The binder covered a mostly loop-built surface on a DUF2769 domain-containing protein from a Candidatus Lokiarchaeota archaeon, where methionines, prolines and a histidine lay among glycines, cysteines and charged residues. All structures and binding effects were computed from models, and none was measured.

Target sequence: MMKPMKNMGGMKPPADWPKAVTLKCQKCGATQAAPMHCGKPMAVRKVDGKDMLTCWMGPGCGKAEIPLHHDLPMRAA

Starting antibody Fv: VH: QVQLQESGAELMKPGASVKLSCKTSGYSITNYFMEWLKQRPGHGLEWVGEILAGYRLIKYNEKFKGRATFTADTSSNMAYMQLSSLTTEDSAIYYCARTGIDQEIPFDYWGQGTSVTVSS VL: DIVMTQSPSSLSVSAGEKVTLSCKSSQSLLNDDNGINLLAWYQQKPGQAPKLLIYGASNRYSGVPDRFTGSGSGTDFTLTISSVQAEDLAVYYCQNYFIPPYTFGAGTKLELK

The predicted pose of the binder on its target:
């Protein structure tokens, strides 16, 4: 749900947004950094009930599917 | 050697659609943003949007949303931009360019550009 | 949208002269997490695609001659060419790559006398 008040004059990232997001293969442990968007890593959030990589400015700014590795979704570590 | 090779010049009529291609070599497009740009004389460079194929991430500049469509074929290293409902204001040179997923070094390789002419 | 304003619009100089190009953004391009300004400079020669010169406001891209120097932070940025060469005839663009849409300035055209 939307926050009661949006800061529309200059978007500020949530204070708790991660500074790094690493995706890890559930099977082999291989890692890769999540994509950067708007100066911060994309982080896993629910979008319409599905886990997706999301820009800190919201899914409208950017959203991405979590890639598969060895046929399993990678996980944020 | 990284290269981006764009499709040839297009002569179009108003109301038509055009599909431009960007063939890449020397890297996999799966983990690089493909950026699309428009350049008109007197209007400089304008970002159309981007696609990150391996993550199915697509972002359009709002000025082109609903008319521009990005697709990619990762097995052939091809990226495409389709532009519909053409007007004479769409006459421009269109570029593809790449940006790494870490956003450190932007637009480091460019295609040679595709000229699109829309005439009544 | 972040508006990028470049000045001057054109400049005519003799070879060997120092030139300074200005770029101002309507919002800060500074990423507070790492202190990097997400500002790039491009050179476009007649009939060619643009080429990346400077990223992160001050980092020369591979193969870019030392005479090109990017500087500035926040909203005010400068490209300096310490000794202009004949091959530097081009239009120079600055670009926001922080917040989409990734906007460009209108360009500065560098001409030789």
């Amino acid at each position: 749900m939307m926050k009661p008040m949006k800061n529309m004059g200059g978007m500020k990232p949530p204070a708790d947004w991660p500074k790094a997001v690493t995706l890890k293969c559930q099977k082999c442990g291989a890692t890769q950094a999540a994509p950067m968007h708007c100066g911060k890593p994309m982080a896993v959030r629910k979008v319409d009930g599905k886990d997706m990589l999301t820009c800190w400015m919201g899914p409208g700014c950017g959203k991405a599917e979590i890639p598969l590795h060895h046929d399993l979704p990678m996980r944020a570590a | 050697q990284v290269q981006l090779q764009e499709s040839g010049a297009e002569l179009m009529k108003p109301g038509a659609s055009v599909k431009l291609s960007c063939k890449t070599s020397g890297y996999s497009i799966t983990n690089y943003f493909m950026e699309w740009l428009k350049q008109r004389p007197g209007h400089g460079l304008e970002w159309v949007g981007e696609i990150l194929a391996g993550y199915r991430l697509i972002k359009y500049n709002e000025k082109f949303k609903g008319r521009a469509t990005f697709t990619a074929d990762t097995s052939s290293n091809m990226a495409y931009m389709q532009l519909s409902s053409l007007t004479t204001e769409d006459s421009a040179i269109y570029y593809c360019a790449r940006t790494g997923i870490d956003q450190e070094i932007p637009f480091d390789y460019w295609g040679q550009g595709t000229s699109v002419t829309v005439s009544s | 949208d972040i508006v990028m304003t470049q000045s001057p619009s054109s400049l005519s100089v003799s070879a060997g002269e120092k030139v300074t190009l200005s770029c101002k953004s309507s919002q800060s391009l500074l990423n507070d997490d790492n202190g990097i300004n997400l500002l790039a400079w491009y050179q476009q020669k007649p009939g060619q695609a643009p080429k990346l010169l400077i990223y992160g406001a001050s980092n020369r891209y591979s193969g870019v001659p030392d005479r090109f120097t990017g500087s500035g932070s926040g909203t005010d940025f400068t490209l300096t060419i310490s000794s202009v060469q004949a091959e530097d005839l081009a239009v120079y663009y600055c670009q926001n790559y922080f917040i989409p849409p990734y906007t460009f300035g209108a360009g500065t055209k560098l001409e030789l006398k």

Heavy- and light-chain residues carry the prefixes H: and L:, and target residues carry none. Numbering is sequential along each chain and follows no antibody scheme. Each round was compared with the working design, the best so far, and its swaps were kept only if they improved on it.

Round 1 introduced L:I99R/L:P100R in CDR-L3, where the isoleucine had rested on Met57 and the proline on His37 and Cys38. The pair was predicted to be harmful, and neither arginine could be placed reliably. Two long, charged side chains probably suited this uncharged patch poorly, and losing proline may have loosened the loop.

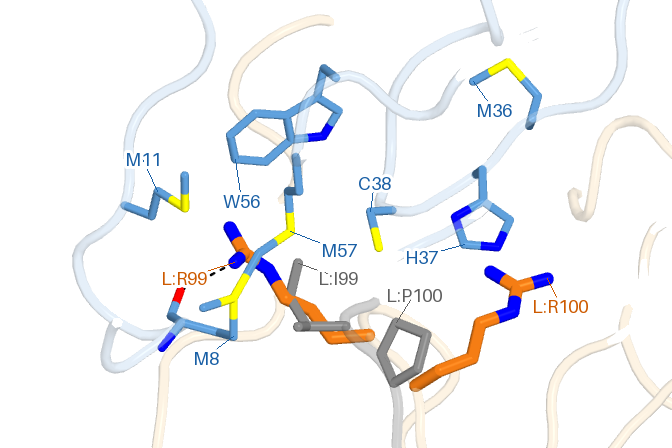
L:I99R/L:P100R near His37, Cys38 and Met57, with old side chains in gray, new ones in orange and target residues in blue. Here and below, any dashes link polar atoms that lie close in one sampled model; the description keeps to bonds found in a majority of the models.

In round 2, H:L57N/H:D102E replaced a CDR-H2 leucine lying against Met42 and Ala64 and a CDR-H3 aspartate that only grazed Met36. Predicted affinity was much lower, and the binding geometry became uncertain. A polar amide may have been a poor cover for the nonpolar Met42 and Ala64, although the glutamate could also have contributed.

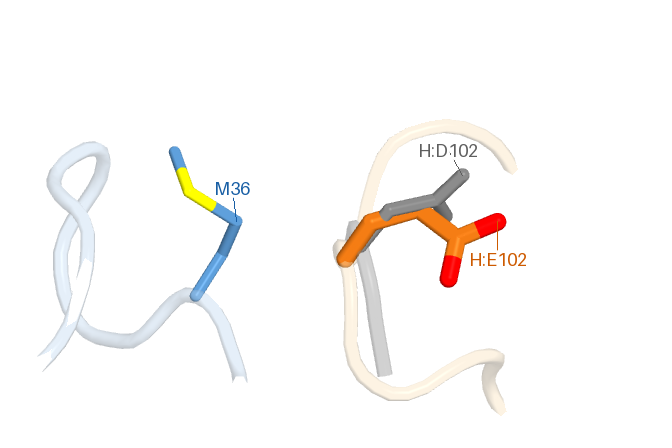
H:D102E beside Met36, with the variant superimposed on the earlier design's pose.

Round 3 tested H:F33A/H:Y55L. H:Phe33, in CDR-H1, had touched His37. H:Tyr55, in CDR-H2, had contacted Pro35, Leu53, Ala64 and Pro67 and formed hydrogen bonds to Gln32 and, backbone to backbone, to Glu65. The change was predicted to be very harmful and left no dependable model of the complex. Removing both rings presumably sacrificed too much close packing.

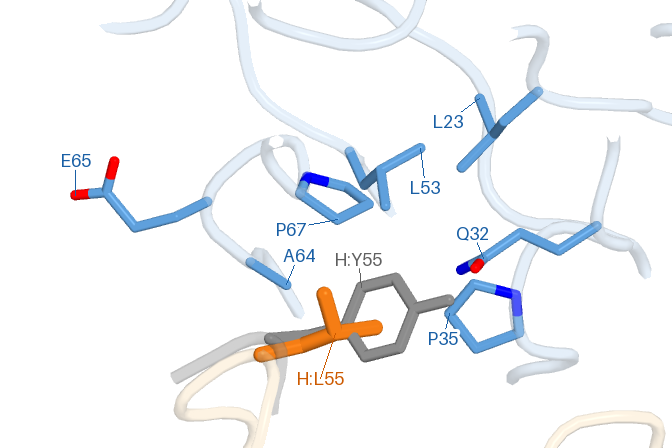
H:Y55L among Gln32, Pro35, Leu53, Ala64 and Pro67.

H:L57F/L:D33E, in round 4, altered the leucine over Met42 and Ala64 and a CDR-L1 aspartate that formed salt bridges with Lys19 and Lys40. Predicted affinity fell sharply, and new contacts could not be assigned. Glutamate kept the charge, but its extra methylene may have misaligned the salt bridges; the two swaps' effects could not be separated.

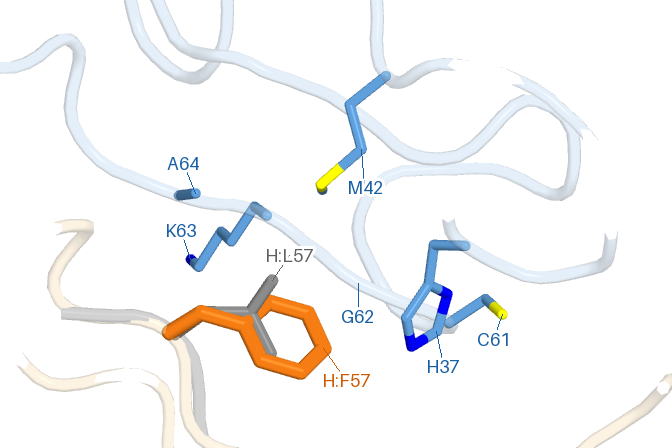
H:L57F near His37, Met42 and Ala64, overlaid on the earlier design's pose.

Round 5 combined H:L57Y/L:N31S. Besides the leucine on Met42 and Ala64, it replaced a CDR-L1 asparagine that lay against Gly39 and hydrogen-bonded to its backbone. These swaps were predicted to be strongly harmful, with no clear binding arrangement. Serine may have been too short to reach Gly39, or the tyrosine hydroxyl may have been buried without a partner.

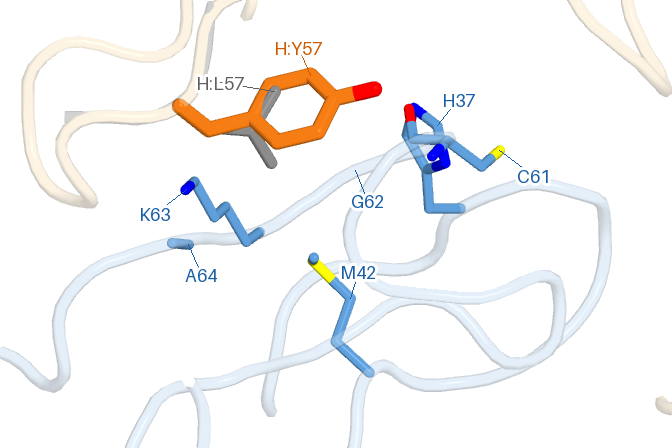
H:L57Y near His37, Met42 and Ala64, shown on the earlier design's pose.

In round 6, H:R56Y/H:K59H changed two basic CDR-H2 residues. The arginine had formed a salt bridge with Glu65, while the lysine had touched Cys61 and donated a hydrogen bond to the Gly60 backbone. Much lower affinity was predicted, and the placement was unresolved. Tyrosine could not supply the charge and histidine lacked lysine's reach, either of which might have explained the loss.

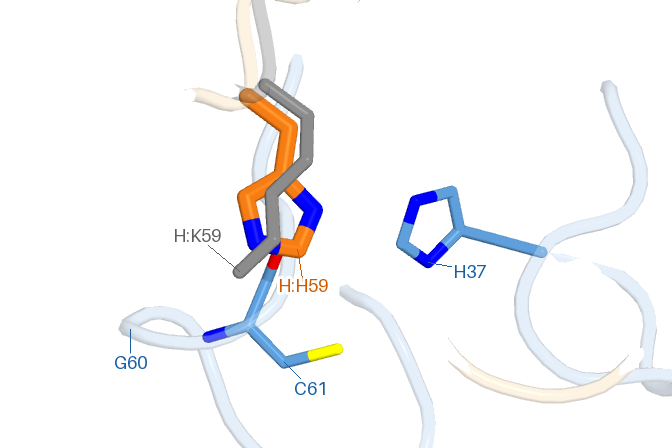
H:K59H beside His37, Gly60 and Cys61.

Round 7 made H:Y55K/H:Q103R, exchanging the tyrosine set among Pro35, Leu53, Ala64 and Pro67 and a CDR-H3 glutamine that leaned on Met36. The predicted effect was very harmful, and the models gave no trustworthy interface. Both swaps brought positive charge to greasy surfaces, where shedding water was likely to be costly.

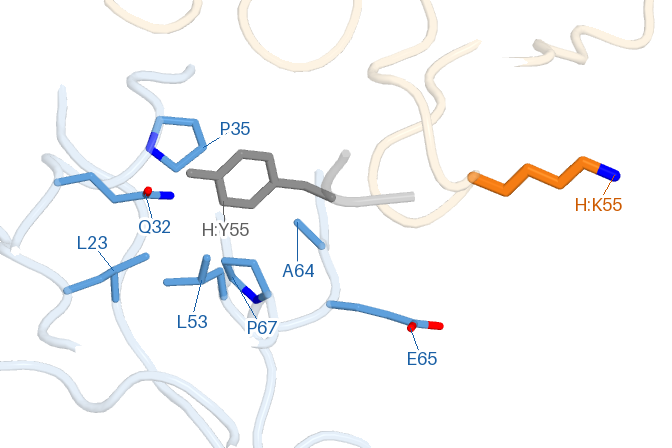
H:Y55K near Pro35, Leu53, Ala64 and Pro67, superimposed on the earlier design's pose.

H:F33Y/H:Y55F, in round 8, added a hydroxyl to the ring on His37 and removed the one with which the other ring bonded to Gln32. The pair was predicted to be helpful and entered the working design. H:Tyr33 hydrogen-bonded to the Met36 backbone. H:Phe55 lay against Gln32, Pro35, Leu53 and Pro67 and kept the backbone bond to Glu65. Elsewhere, H:Asn31 gained a hydrogen bond to Gln32, while H:Glu50 lost one to His37. The benefit may have come from adding a backbone anchor while Gln32 found another partner.

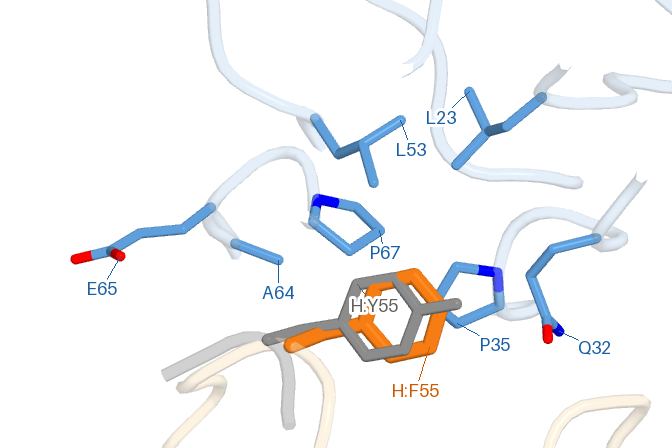
H:Y55F among Gln32, Pro35, Leu53, Glu65 and Pro67.

Round 9 applied H:L57R/L:D33L to the leucine on Met42 and Ala64 and to the aspartate, by then paired with Lys40 alone. Predicted affinity was far lower, and neither new residue had a well-defined position. The variant put charge on a nonpolar patch and removed it opposite a lysine, both plausible mismatches.

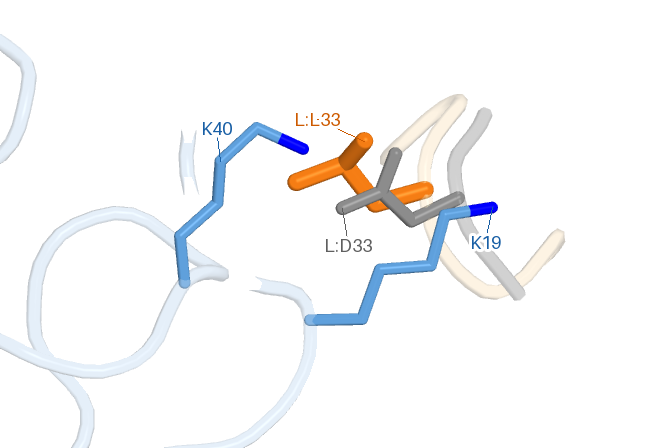
L:D33L facing Lys19 and Lys40, overlaid on the earlier design's pose.

In round 10, H:L57F/H:Q103L again replaced the leucine over Met42 and Ala64, along with the glutamine on Met36. Predicted affinity was higher, and both swaps were carried forward. H:Phe57 retained the old contacts and extended to His37, Gly62 and Lys63, while H:Leu103 touched both Met36 and His37. The bond from H:Glu50 to His37 returned, and L:Asn31 settled against Gly39. Broader nonpolar coverage around His37 was the likely reason. The contrast with round 4 cast suspicion on L:D33E, although the background design also differed.

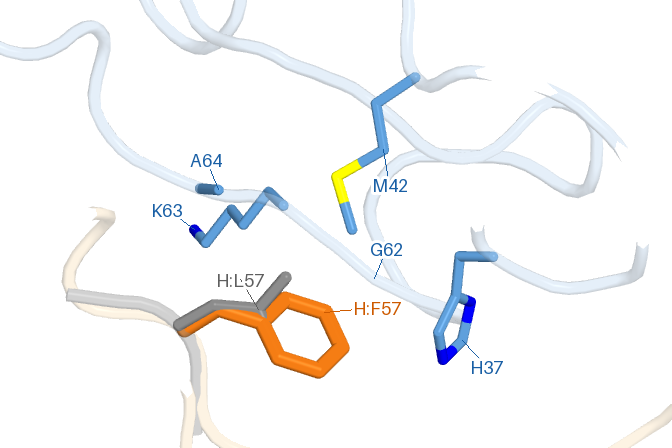
H:L57F beside His37, Met42, Gly62, Lys63 and Ala64.

Round 11 tried H:L52K/H:L103F at the CDR-H2 leucine on Pro35 and the CDR-H3 leucine on Met36 and His37. This combination was predicted to be highly harmful, and its docking was uncertain. Lysine may have been ill-suited to the proline ring, or phenylalanine too bulky beside Met36.

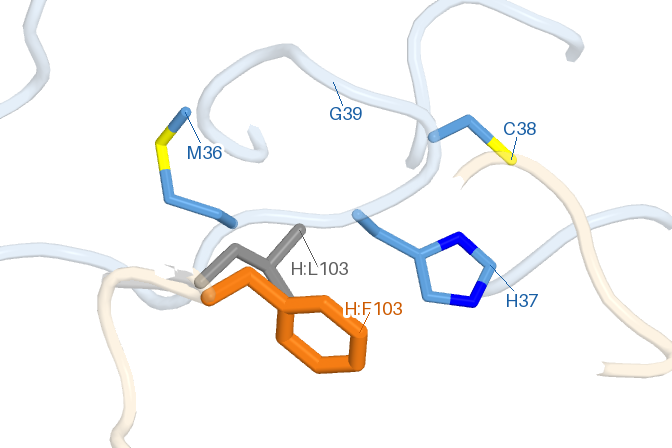
H:L103F near Met36, His37, Cys38 and Gly39.

H:A53S/H:T99I, in round 12, changed a CDR-H2 alanine and a CDR-H3 threonine, neither in consistent contact with the target. The swaps were predicted to be helpful and joined the working design. The new residues also stayed off the target, though H:Lys59 came to lie against His37. An indirect effect on loop shape was possible, but the contacts did not explain the gain.

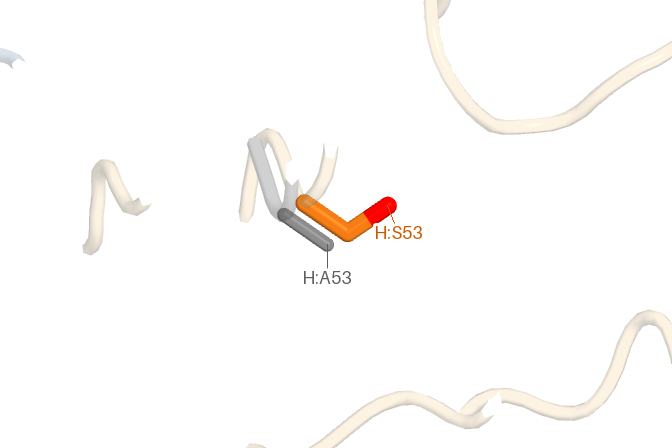
H:A53S, with no target residue near enough to be drawn.

Round 13 introduced H:L52R/L:F98N, replacing the leucine on Pro35 and a CDR-L3 phenylalanine covering Cys38 and Gly39. Predicted affinity dropped steeply, and no reliable complex emerged. Both sites traded hydrophobic packing for polar groups, and asparagine probably could not match a flat ring against the exposed backbone at glycine.

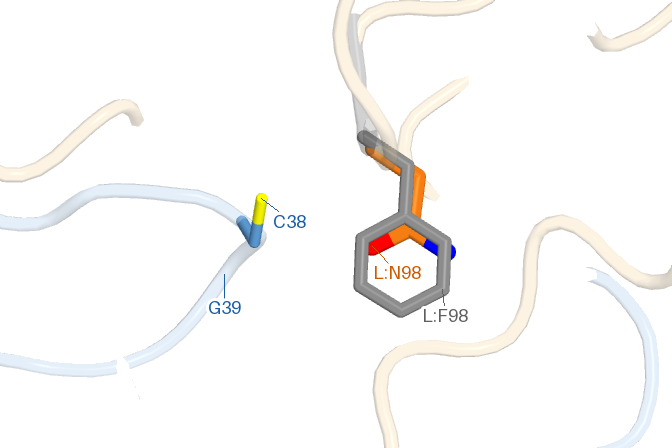
L:F98N beside Cys38 and Gly39, shown on the earlier design's pose.

In round 14, H:I101L/L:I99W exchanged two isoleucines. The one in CDR-H3 had touched Pro35 and made a backbone-to-backbone hydrogen bond with Met36; the one in CDR-L3 had contacted Cys38 and Met57. Predicted affinity was lower. H:Leu101 preserved its predecessor's contacts, and L:Trp99 added Met8 and Trp56. However, H:Asn31 lost its bond to Gln32 and H:Tyr33 its packing on His37, suggesting that the new side chains had shifted the fit elsewhere.

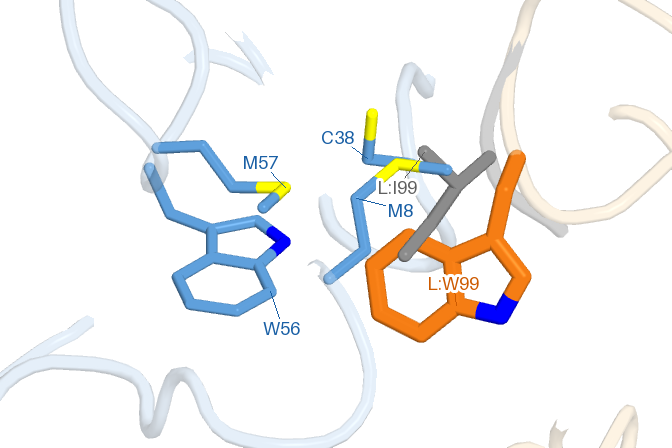
L:I99W among Met8, Cys38, Trp56 and Met57.

Round 15 tested H:F55Y/H:L103Y at the ring contacting Gln32, Pro35, Leu53 and Pro67 and the leucine spanning Met36 and His37. The pair was predicted to be harmful. H:Tyr55 regained its hydrogen bond to Gln32, but H:Asn31 lost its own. H:Tyr103 touched only Met36, and H:Lys59 moved its packing from His37 to Cys61. One bond to Gln32 had apparently just replaced another, while His37 was less well covered.

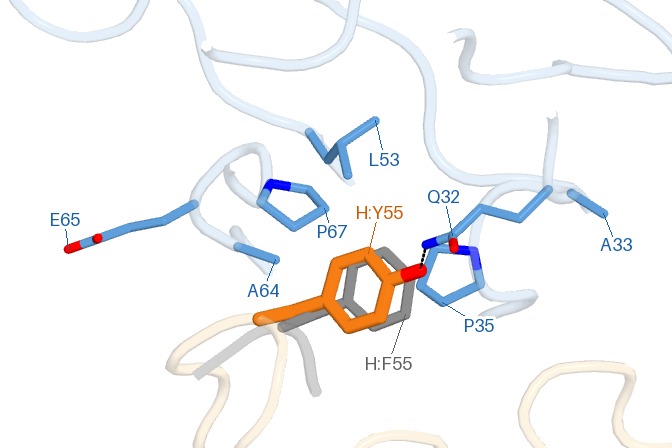
H:F55Y near Gln32, Pro35, Leu53, Glu65 and Pro67.

The best design was the one from round 12, carrying H:F33Y/H:A53S/H:Y55F/H:L57F/H:T99I/H:Q103L and the original light chain. Its interface was modelled with confidence, and its predicted affinity was far higher than at the start.

Final sequence: VH: QVQLQESGAELMKPGASVKLSCKTSGYSITNYYMEWLKQRPGHGLEWVGEILSGFRFIKYNEKFKGRATFTADTSSNMAYMQLSSLTTEDSAIYYCARIGIDLEIPFDYWGQGTSVTVSS VL: DIVMTQSPSSLSVSAGEKVTLSCKSSQSLLNDDNGINLLAWYQQKPGQAPKLLIYGASNRYSGVPDRFTGSGSGTDFTLTISSVQAEDLAVYYCQNYFIPPYTFGAGTKLELK

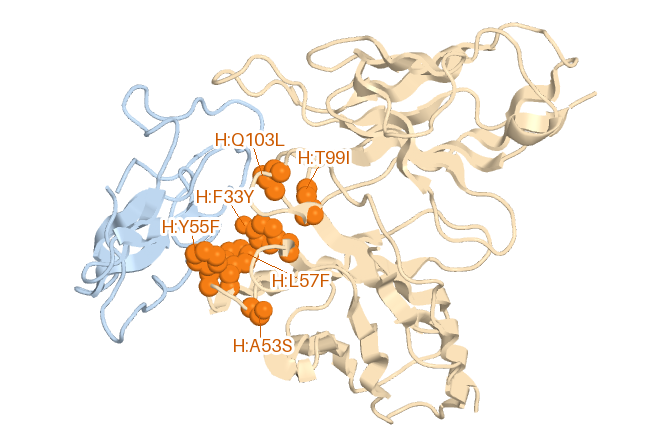
The final complex, with the target in pale blue, the binder in pale orange and side chains differing from the start as orange spheres.

Because swaps always came in pairs, individual preferences remained inferences. The predictions favored close, largely hydrophobic coverage of Pro35 through Gly39, centered on His37. Aliphatic side chains served at H:52, H:101, H:103 and L:99, with proline at L:100. Phenylalanine suited H:55 against Pro35, Leu53 and Pro67, H:57 over Met42 and Ala64, and L:98 on Cys38 and Gly39.

The favored polar anchors were H:Tyr33 to the Met36 backbone, H:Glu50 to His37, H:Asn31 to Gln32, and L:Asn31 and H:Lys59 to the backbones of Gly39 and Cys61. Salt bridges joined H:Arg56 to Glu65 and L:Asp33 to Lys19 and Lys40. The predictions argued against placing charge on the nonpolar patches, removing the rings at H:33, H:55 or L:98, disturbing the salt bridges, or adding aromatic bulk at H:103 or L:99.